# Editing a nanobody against YaaA

The target is the S4 domain-containing protein YaaA from Bacilli.

Target sequence: MADTVKINSEYVTLGQFLQMVDVVSTGGMAKAFLSEHPIYINGEQDNRRGRKLRNGDIVLIPGKGKLKIEQD

Starting nanobody, numbered sequentially along the chain: EVQLLESGGGEVQPGGSLRLSCAASGFIFSERVMSWYRQAPGKQREWVSTIFTDGTANYAESVKGRFTISRDNAKNTLYLQMSSLRAEDTAVYYCAKIRLGPGPSGGYSILPDYWGQGTLVTVKP

Folding the sequences together gives this model.
């Protein structure tokens, strides 16, 4: 089962998302993490820090598992 | 002790502009996500904007294109530049320090953990 991540906005970027789920503490560390770890969004690898994540997207982070985006 | 002090509120005409400031202390400002919220009379506090540590920002749909959040890490200060103000923007505006991570129900969300006292913005009819 995927844990949910609630967002207030229409989307968050992948870099913002990594801060939200406590994978990195700063935006600078998001860049380093993304250079070292494959991220899958809806089953396709996409490591772009600026990738927009919207309601219903499922993000797989190695070591963290699947997380589902829900807009409030 | 975390302290957040908003300022810059006041009365303005419709279409006018104001810049709100929030002086922060008691934490490492440059490492924290910050937000503005507002509360109109008789309504619940609502999210306005969030600025992340890399300077990127997200906005509520109702303020997109009119409001700009920014930060000055050297001065430990958060800003909200408001333009094209409307009567519905009348509210007390609050600066919030954001805690990111697991919420009480096991999910993740943006969670304000400290608030300022607020600064009143009144847009005259």
């Amino acid at each position: 089962m995927a844990d949910t991540v609630k967002i207030n906005s229409e989307y968050v970027t992948l870099g913002q998302f990594l801060q939200m789920v406590d994978v990195v503490s700063t935006g600078g560390m998001a860049k380093a993490f993304l250079s070292e770890h494959p991220i899958y969004i809806n089953g396709e690898q996409d490591n772009r820090r600026g990738r927009k994540l919207r309601n219903g997207d499922i993000v797989l982070i190695p070591g963290k598992g699947k997380l589902k985006i829900e807009q409030d | 002790e975390v302290q957040l002090l908003e300022s810059g509120g006041g009365e303005v005409q419709p279409g006018g502009s104001l810049r709100l400031s929030c002086a922060a202390s008691g934490f490492i400002f440059s490492e924290r996500v910050m937000s503005w919220y507002r509360q109109a009379p008789g309504k619940q506090r609502e999210w306005v904007s969030t600025i992340f540590t890399d300077g990127t920002a997200n906005y509520a749909e109702s303020v997109k294109g009119r409001f700009t959040i920014s930060r000055d890490n050297a001065k430990n200060t958060l800003y909200l530049q408001m333009s094209s103000l409307r009567a519905e923007d009348t509210a007390v505006y609050y600066c919030a320090k954001i805690r990111l991570g697991p919420g009480p129900s096991g999910g993740y969300s943006i969670l304000p953990d400290y608030w300022g006292q607020g600064t009143l913005v009144t847009v005259k009819p």

Every structure and every judgment about binding here is computed rather than measured.

Trial 1. Changing the binder's T to I at position 53 in CDR2 and S to R at position 109 in CDR3 is predicted to strengthen binding. T53 hydrogen-bonds to target Q19 and the G27 backbone, whereas I53 bonds to target Q19 through its own backbone and rests against target Q19, S25 and T26. S109 only grazes target K6, while R109 lies against it and forms a salt bridge with target D72. Elsewhere, binder R32 pairs with target D22, though binder L100 leaves target M20. Added packing and charge pairing may both help, but their shares cannot be separated. This design becomes the reference, on which further edits are made.

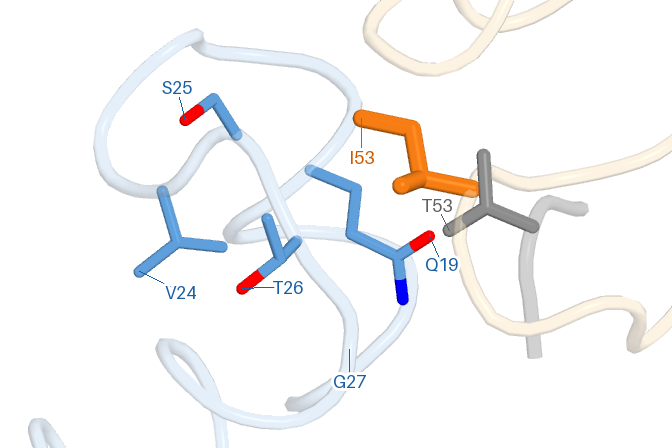
T to I at position 53 near target Q19, S25, T26 and G27, with the old side chain gray, the new one orange and target residues blue. These views use one predicted model apiece and draw its polar contacts as dashes; the discussion ignores those that don't recur across predictions.

Trial 2. With V to Q at position 33 in CDR1 and D to L at position 54 in CDR2, the modelled interaction gets much weaker. In the reference, both residues touch target Q19, and D54 hydrogen-bonds to it through backbone and side chain. Leucine cannot supply that side-chain bond, a plausible cost, but the variant has no reliable placement in which to check this.

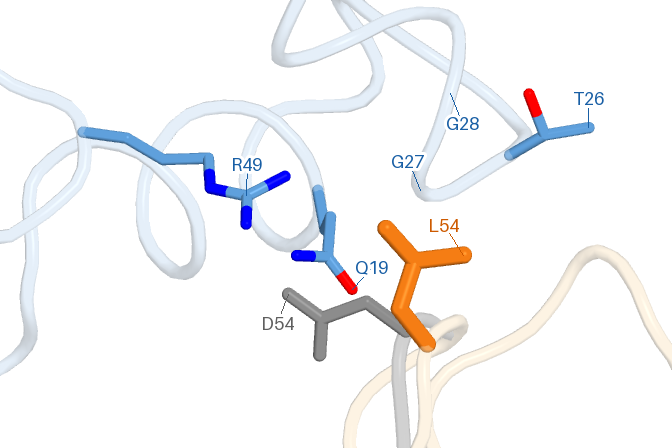
D to L at position 54, overlaid on the reference pose, near target Q19, T26 and G27.

Trial 3. Together, R to G at position 32, T to L at position 56 and R to T at position 109 are predicted to destabilize the complex greatly. They remove the groups behind salt bridges to target D22 and D72 and a hydrogen bond from T56 to target Q16. The new contacts are uncertain, and any of these polar losses could contribute.

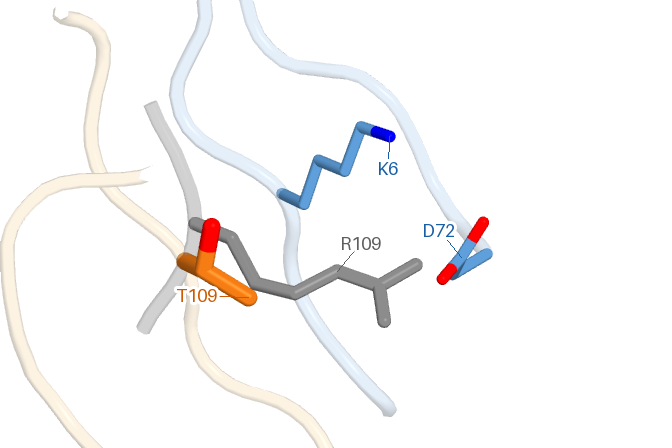
R to T at position 109, with target K6 and D72.

Trial 4. A single edit, I to L at position 110 in CDR3, is computed to be favorable. I110 touches target V5 and M20, while L110 touches only M20. Binder R32 also loses its salt bridge to target D22, and binder V33 its contact with target Q19. The contacts do not explain the gain, though leucine's branching may fit this hydrophobic spot more comfortably. L110 joins the reference.

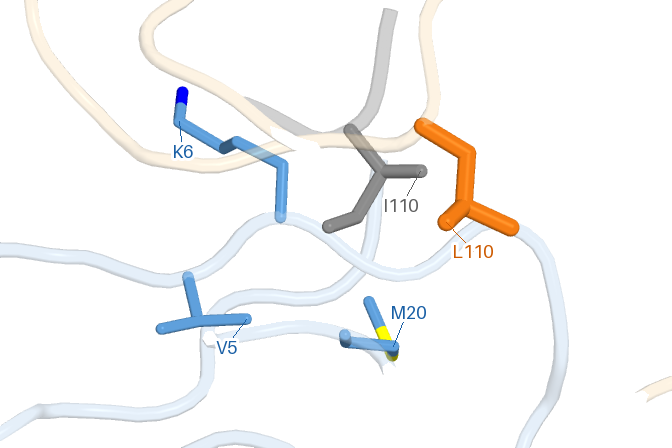
I to L at position 110, beside target V5, K6 and M20.

Trial 5. The edits I to T at position 53, R to W at position 109 and D to Y at position 113 are predicted to weaken binding sharply. Binder D113 has no lasting target contact, while R109 pairs with target D72 despite lying near the positive target K6. Tryptophan gives up that pairing and adds bulk, but without a dependable pose the cause stays open.

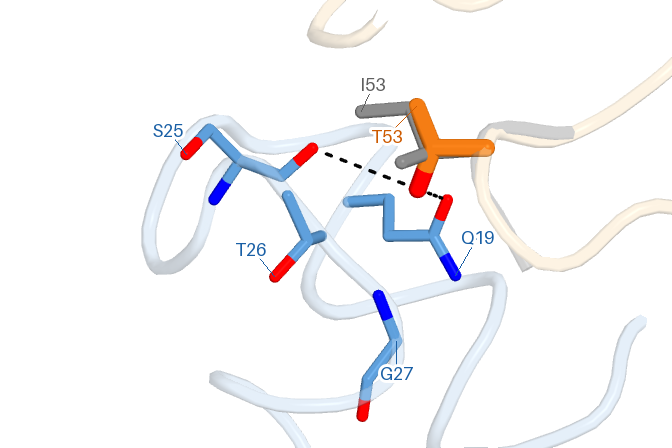
I to T at position 53, with target Q19, S25, T26 and G27.

Trial 6. Combining F to Y at position 52 with N to H at position 58, both in CDR2, is computed to be highly unfavorable. F52 sits against target Q16, Q19 and M20, and N58 touches target S9 and hydrogen-bonds to target Q16. Both replacements are larger and may crowd a close fit, although the variant cannot be positioned with confidence.

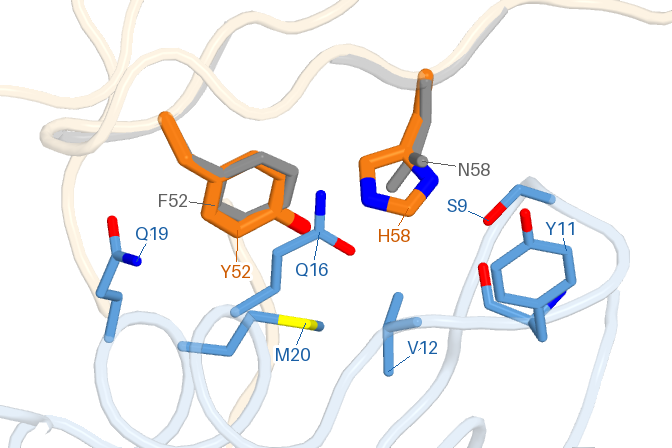
N to H at position 58 and F to Y at position 52, overlaid on the reference pose, near target S9, Q16, Q19 and M20.

Trial 7. After I to T at position 53, Y to F at position 108 and R to E at position 109, the modelled interaction gets weaker. F108 keeps the backbone hydrogen bonds to target T4 and K6 and adds packing against target V5, V21, K64 and L67. T53 gains a hydrogen bond to target Q19 as binder D54 loses one. E109 places a negative charge beside target D72, and this switch from attraction to repulsion is a likely contributor.

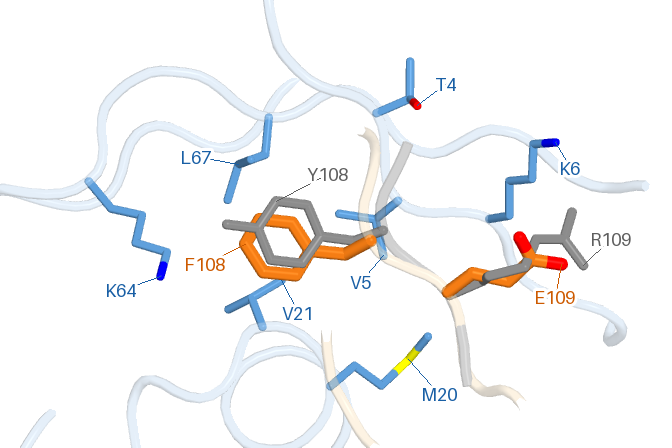
Y to F at position 108 and R to E at position 109, with target T4, V5, K6 and V21.

Trial 8. Changing F to L at position 52, I to F at position 53 and Y to T at position 108 is predicted to destabilize the complex severely. No trustworthy pose emerges. The edits remove the ring covering target Q16, Q19 and M20, enlarge its neighbor and shrink the residue paired with the target backbone at T4 and K6, so several shape mismatches are possible.

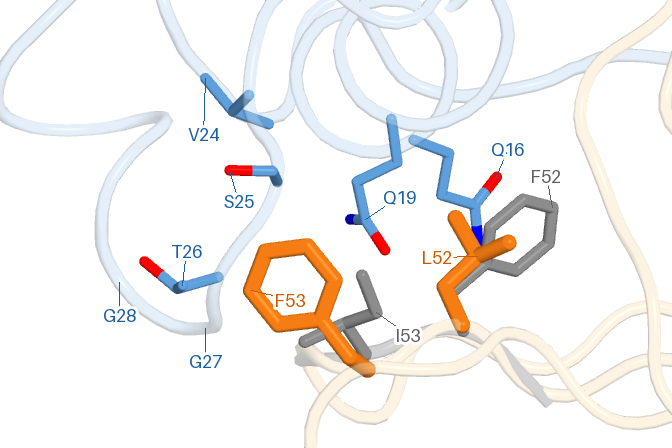
I to F at position 53 and F to L at position 52, overlaid on the reference pose, near target Q16, Q19 and T26.

Trial 9. This trial makes I to T at position 53, T to S at position 56 and Y to W at position 108, and is predicted to weaken binding. S56 retains the bond to target Q16, and W108 retains the backbone pairing while touching target D3 and V5. T53 adds bonds to target Q19 and the S25 backbone, but binder D54 again loses one to Q19. With so much preserved, the contacts offer no clear explanation.

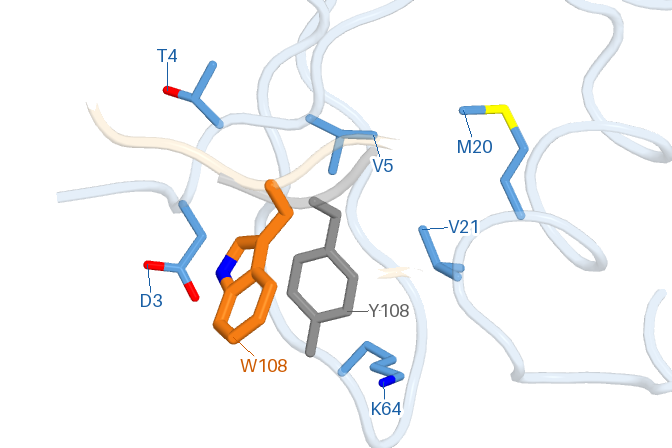
Y to W at position 108, with target D3, T4 and V5.

Trial 10. The set of I to T at position 53, G to S at position 107 and Y to L at position 108 is computed to be unfavorable. S107 settles against target T4 and K6, L108 keeps the backbone pairing and touches target V5, and T53 again adds hydrogen bonds. These gains do not account for the result. Every return to T53 has fared worse, which suggests a preference for isoleucine, though other edits always accompany it.

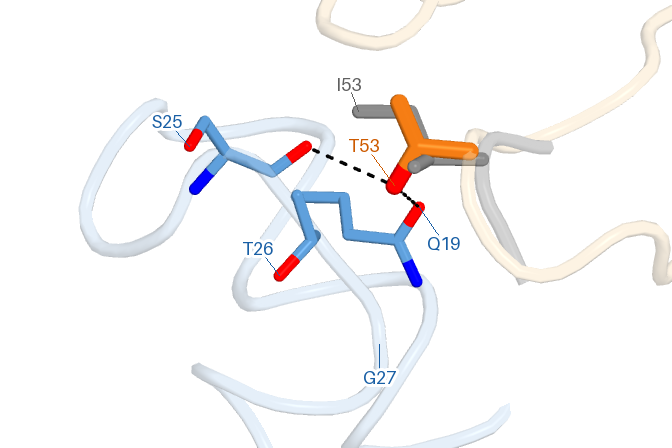
I to T at position 53, beside target Q19, S25, T26 and G27.

Trial 11. Changing V to K at position 33, L to Y at position 100 and G to V at position 107 is predicted to stabilize the complex. V33 scarcely reaches target Q19, whereas the long, positive K33 bonds to the backbone of target Q19 and M20 and forms a salt bridge with target D22. Y100 extends leucine's contact with target M20 across the hydrophobic V5 and V21. V107 leans on target T4 and K6, where glycine offers almost nothing. Binder R109 gains a bond to target N8, while binder Y108 loses its backbone bond to target T4. Better charge matching and broader packing probably outweigh that loss, and all three edits enter the reference.

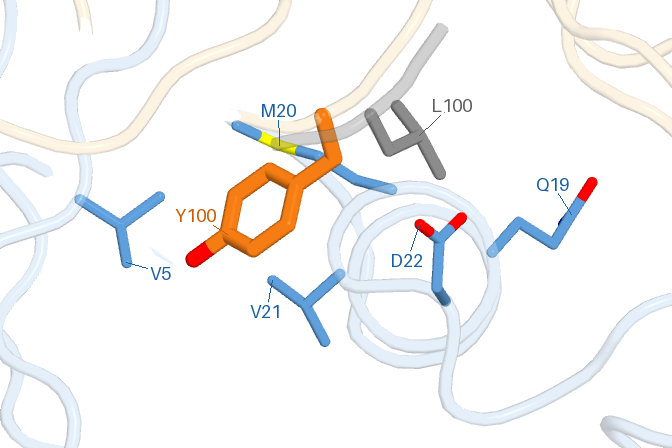
L to Y at position 100, with target V5, M20 and V21.

Trial 12. With only D to Q at position 54, the modelled interaction gets far weaker. D54 nestles against target Q19 and hydrogen-bonds to it, while the variant finds no convincing placement. Glutamine can also form hydrogen bonds, so its extra length, its missing charge or both are the likely problem.

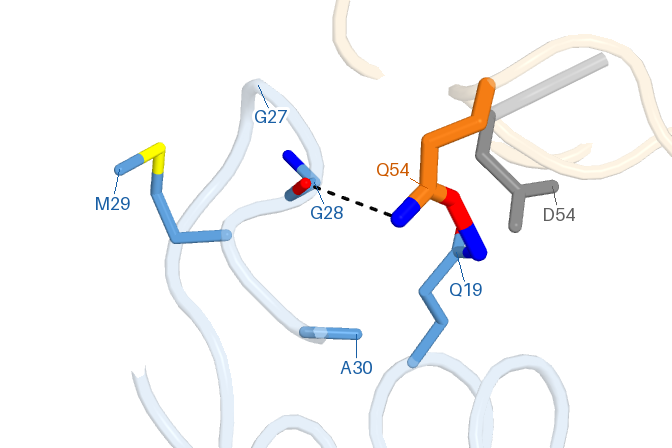
D to Q at position 54, near target Q19, G27 and G28.

Trial 13. The edits F to T at position 52, I to Q at position 53 and N to L at position 58 are computed to be strongly unfavorable. They remove the ring against target M20, the nonpolar side chain against target T26 and the amide bonded to target Q16. Each reverses the local polarity, which may matter, but the resulting geometry is unresolved.

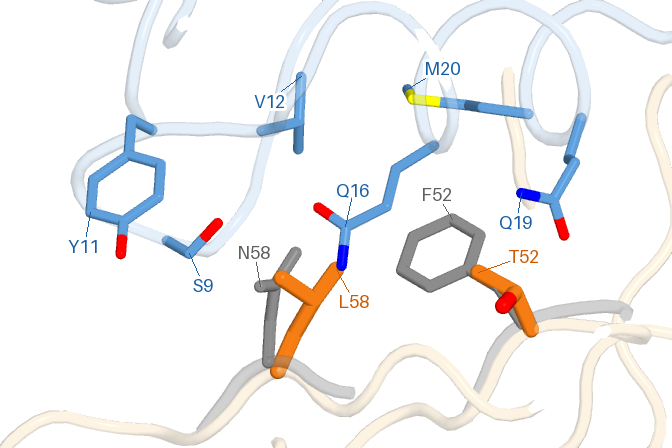
N to L at position 58 and F to T at position 52, overlaid on the reference pose, near target S9, Q16 and M20.

Trial 14. Pairing D to S at position 54 with Y to H at position 108 is predicted to weaken binding greatly. In the reference, D54 holds target Q19 and Y108 pairs with the backbone of target K6. Two separate anchors may be disturbed at once, though the model is too uncertain to show what replaces them.

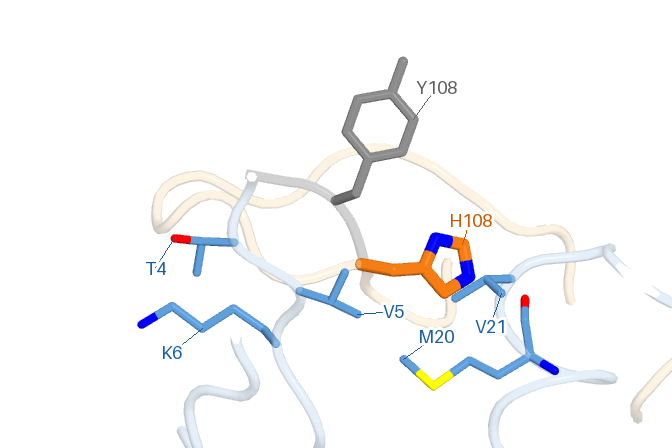
Y to H at position 108, overlaid on the reference pose, near target T4, V5 and K6.

Trial 15. On its own, T to S at position 56 leaves predicted binding about the same. Serine keeps the hydrogen bond to target Q16 but not threonine's packing there, and binder K33 loses its bond to the target M20 backbone. The methyl group appears dispensable, which points toward the other edits in trial 9. The reference keeps T56.

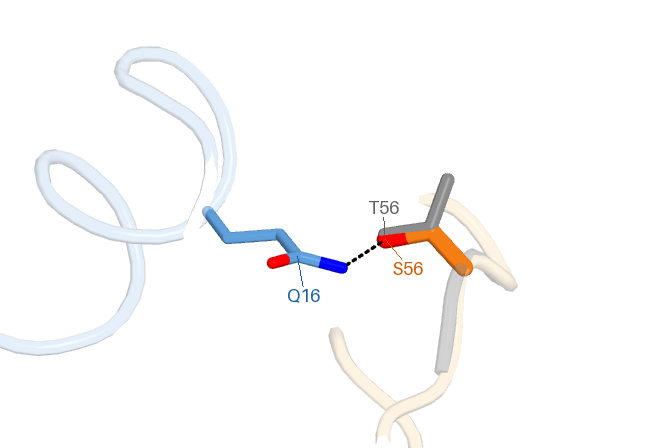
T to S at position 56, with target Q16.

Trial 16. Together, F to K at position 52, Y to H at position 108 and R to N at position 109 are predicted to destabilize the complex markedly. Lysine would bring a charge to the ring's place against target M20, and asparagine cannot form the salt bridge to target D72. Both are plausible costs, but no firm pose confirms either.

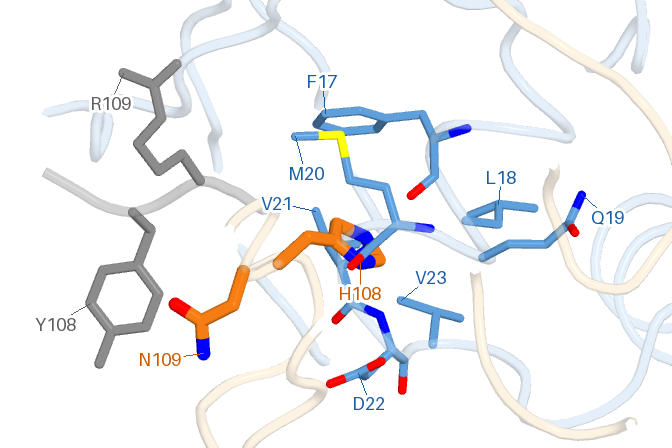
R to N at position 109 and Y to H at position 108, with target Q19, M20, V21 and D22.

Trial 17. The lone edit N to Y at position 58 makes the modelled interaction much weaker. Asparagine's compact amide fits against target S9 while bonding to target Q16. Tyrosine's contacts cannot be assigned, but its ring is probably too large for that role. Histidine and leucine here also belong to poorly faring variants, consistent with a need for both the size and the polarity of asparagine.

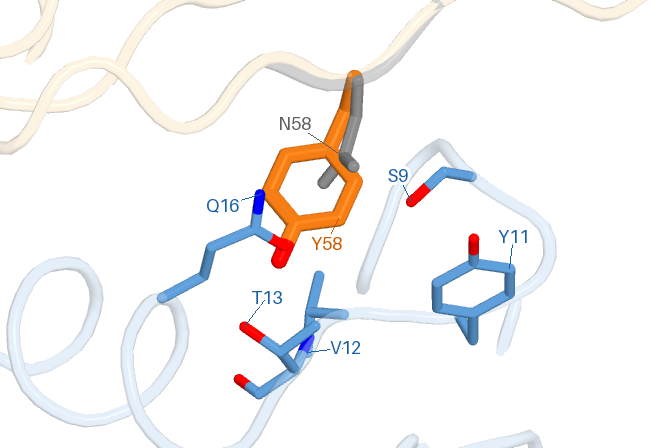
N to Y at position 58, overlaid on the reference pose, near target S9, Y11 and Q16.

Trial 18. By itself, D to S at position 54 is predicted to weaken binding. S54 preserves the hydrogen bonds to target Q19 but no longer packs against it. Binder I53 also leaves target T26, and binder K33 loses its bond to the target M20 backbone, so aspartate's shape or charge may help seat this region. The penalty is smaller than in trial 14, implying that H108 adds harm there.

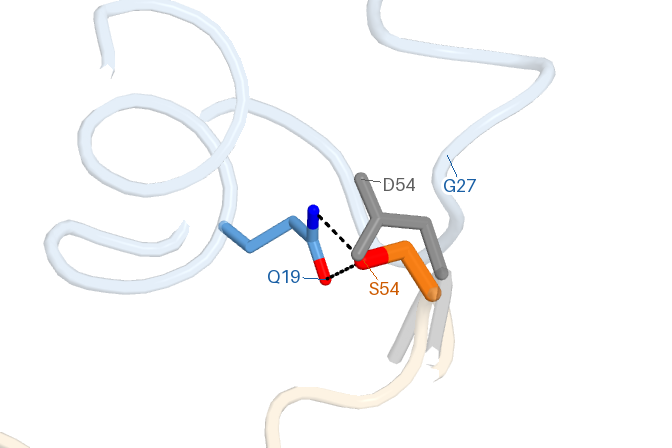
D to S at position 54, with target Q19 and G27.

The best design is the reference from trial 11, which carries K33, I53, Y100, V107, R109 and L110. Its modelled interface is confident, and it is predicted to bind far more strongly than the starting nanobody.

Final sequence: EVQLLESGGGEVQPGGSLRLSCAASGFIFSERKMSWYRQAPGKQREWVSTIFIDGTANYAESVKGRFTISRDNAKNTLYLQMSSLRAEDTAVYYCAKIRYGPGPSGVYRLLPDYWGQGTLVTVKP

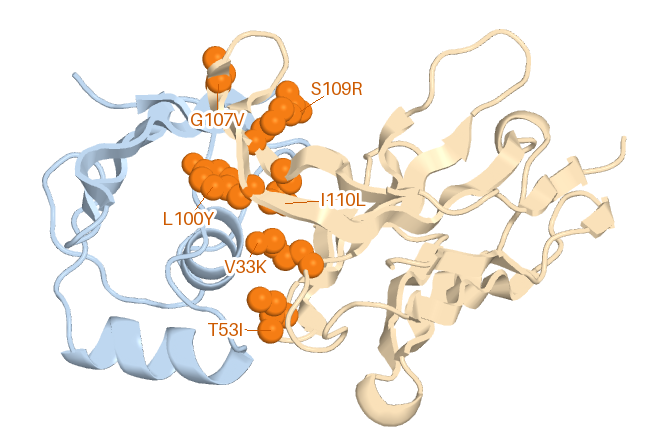
The whole final complex, with the target pale blue, the binder pale orange and side chains that differ from the start as orange spheres.

The predictions favor a closely fitted CDR2 around target Q16, Q19 and M20. That means a nonpolar ring at binder position 52, a short acidic side chain at 54, a small hydroxyl-bearing residue at 56 and a compact amide at 58. Single edits support D54 and N58 directly and show that either T or S serves at 56. The case for F52 and I53 rests on combined edits.

In CDR3, the predictions favor hydrophobic cover for target V5, M20 and V21 from binder Y100 and L110, with V107 against target T4 and K6. Binder position 108 pairs with the target backbone, yet no variant replacing its tyrosine improves on the reference, even when that pairing survives. Long, positive side chains at binder positions 33 and 109 complement target D22 and D72. Of the retained edits, only L110 has an isolated benefit.

The changes to avoid are glutamine or serine at binder position 54 and a bulky ring at 58, and, less certainly, histidine at 108, loss of the ring at 52 and an acidic residue facing target D72. Extra contacts alone are a poor guide, since several variants gain them while predicted binding weakens.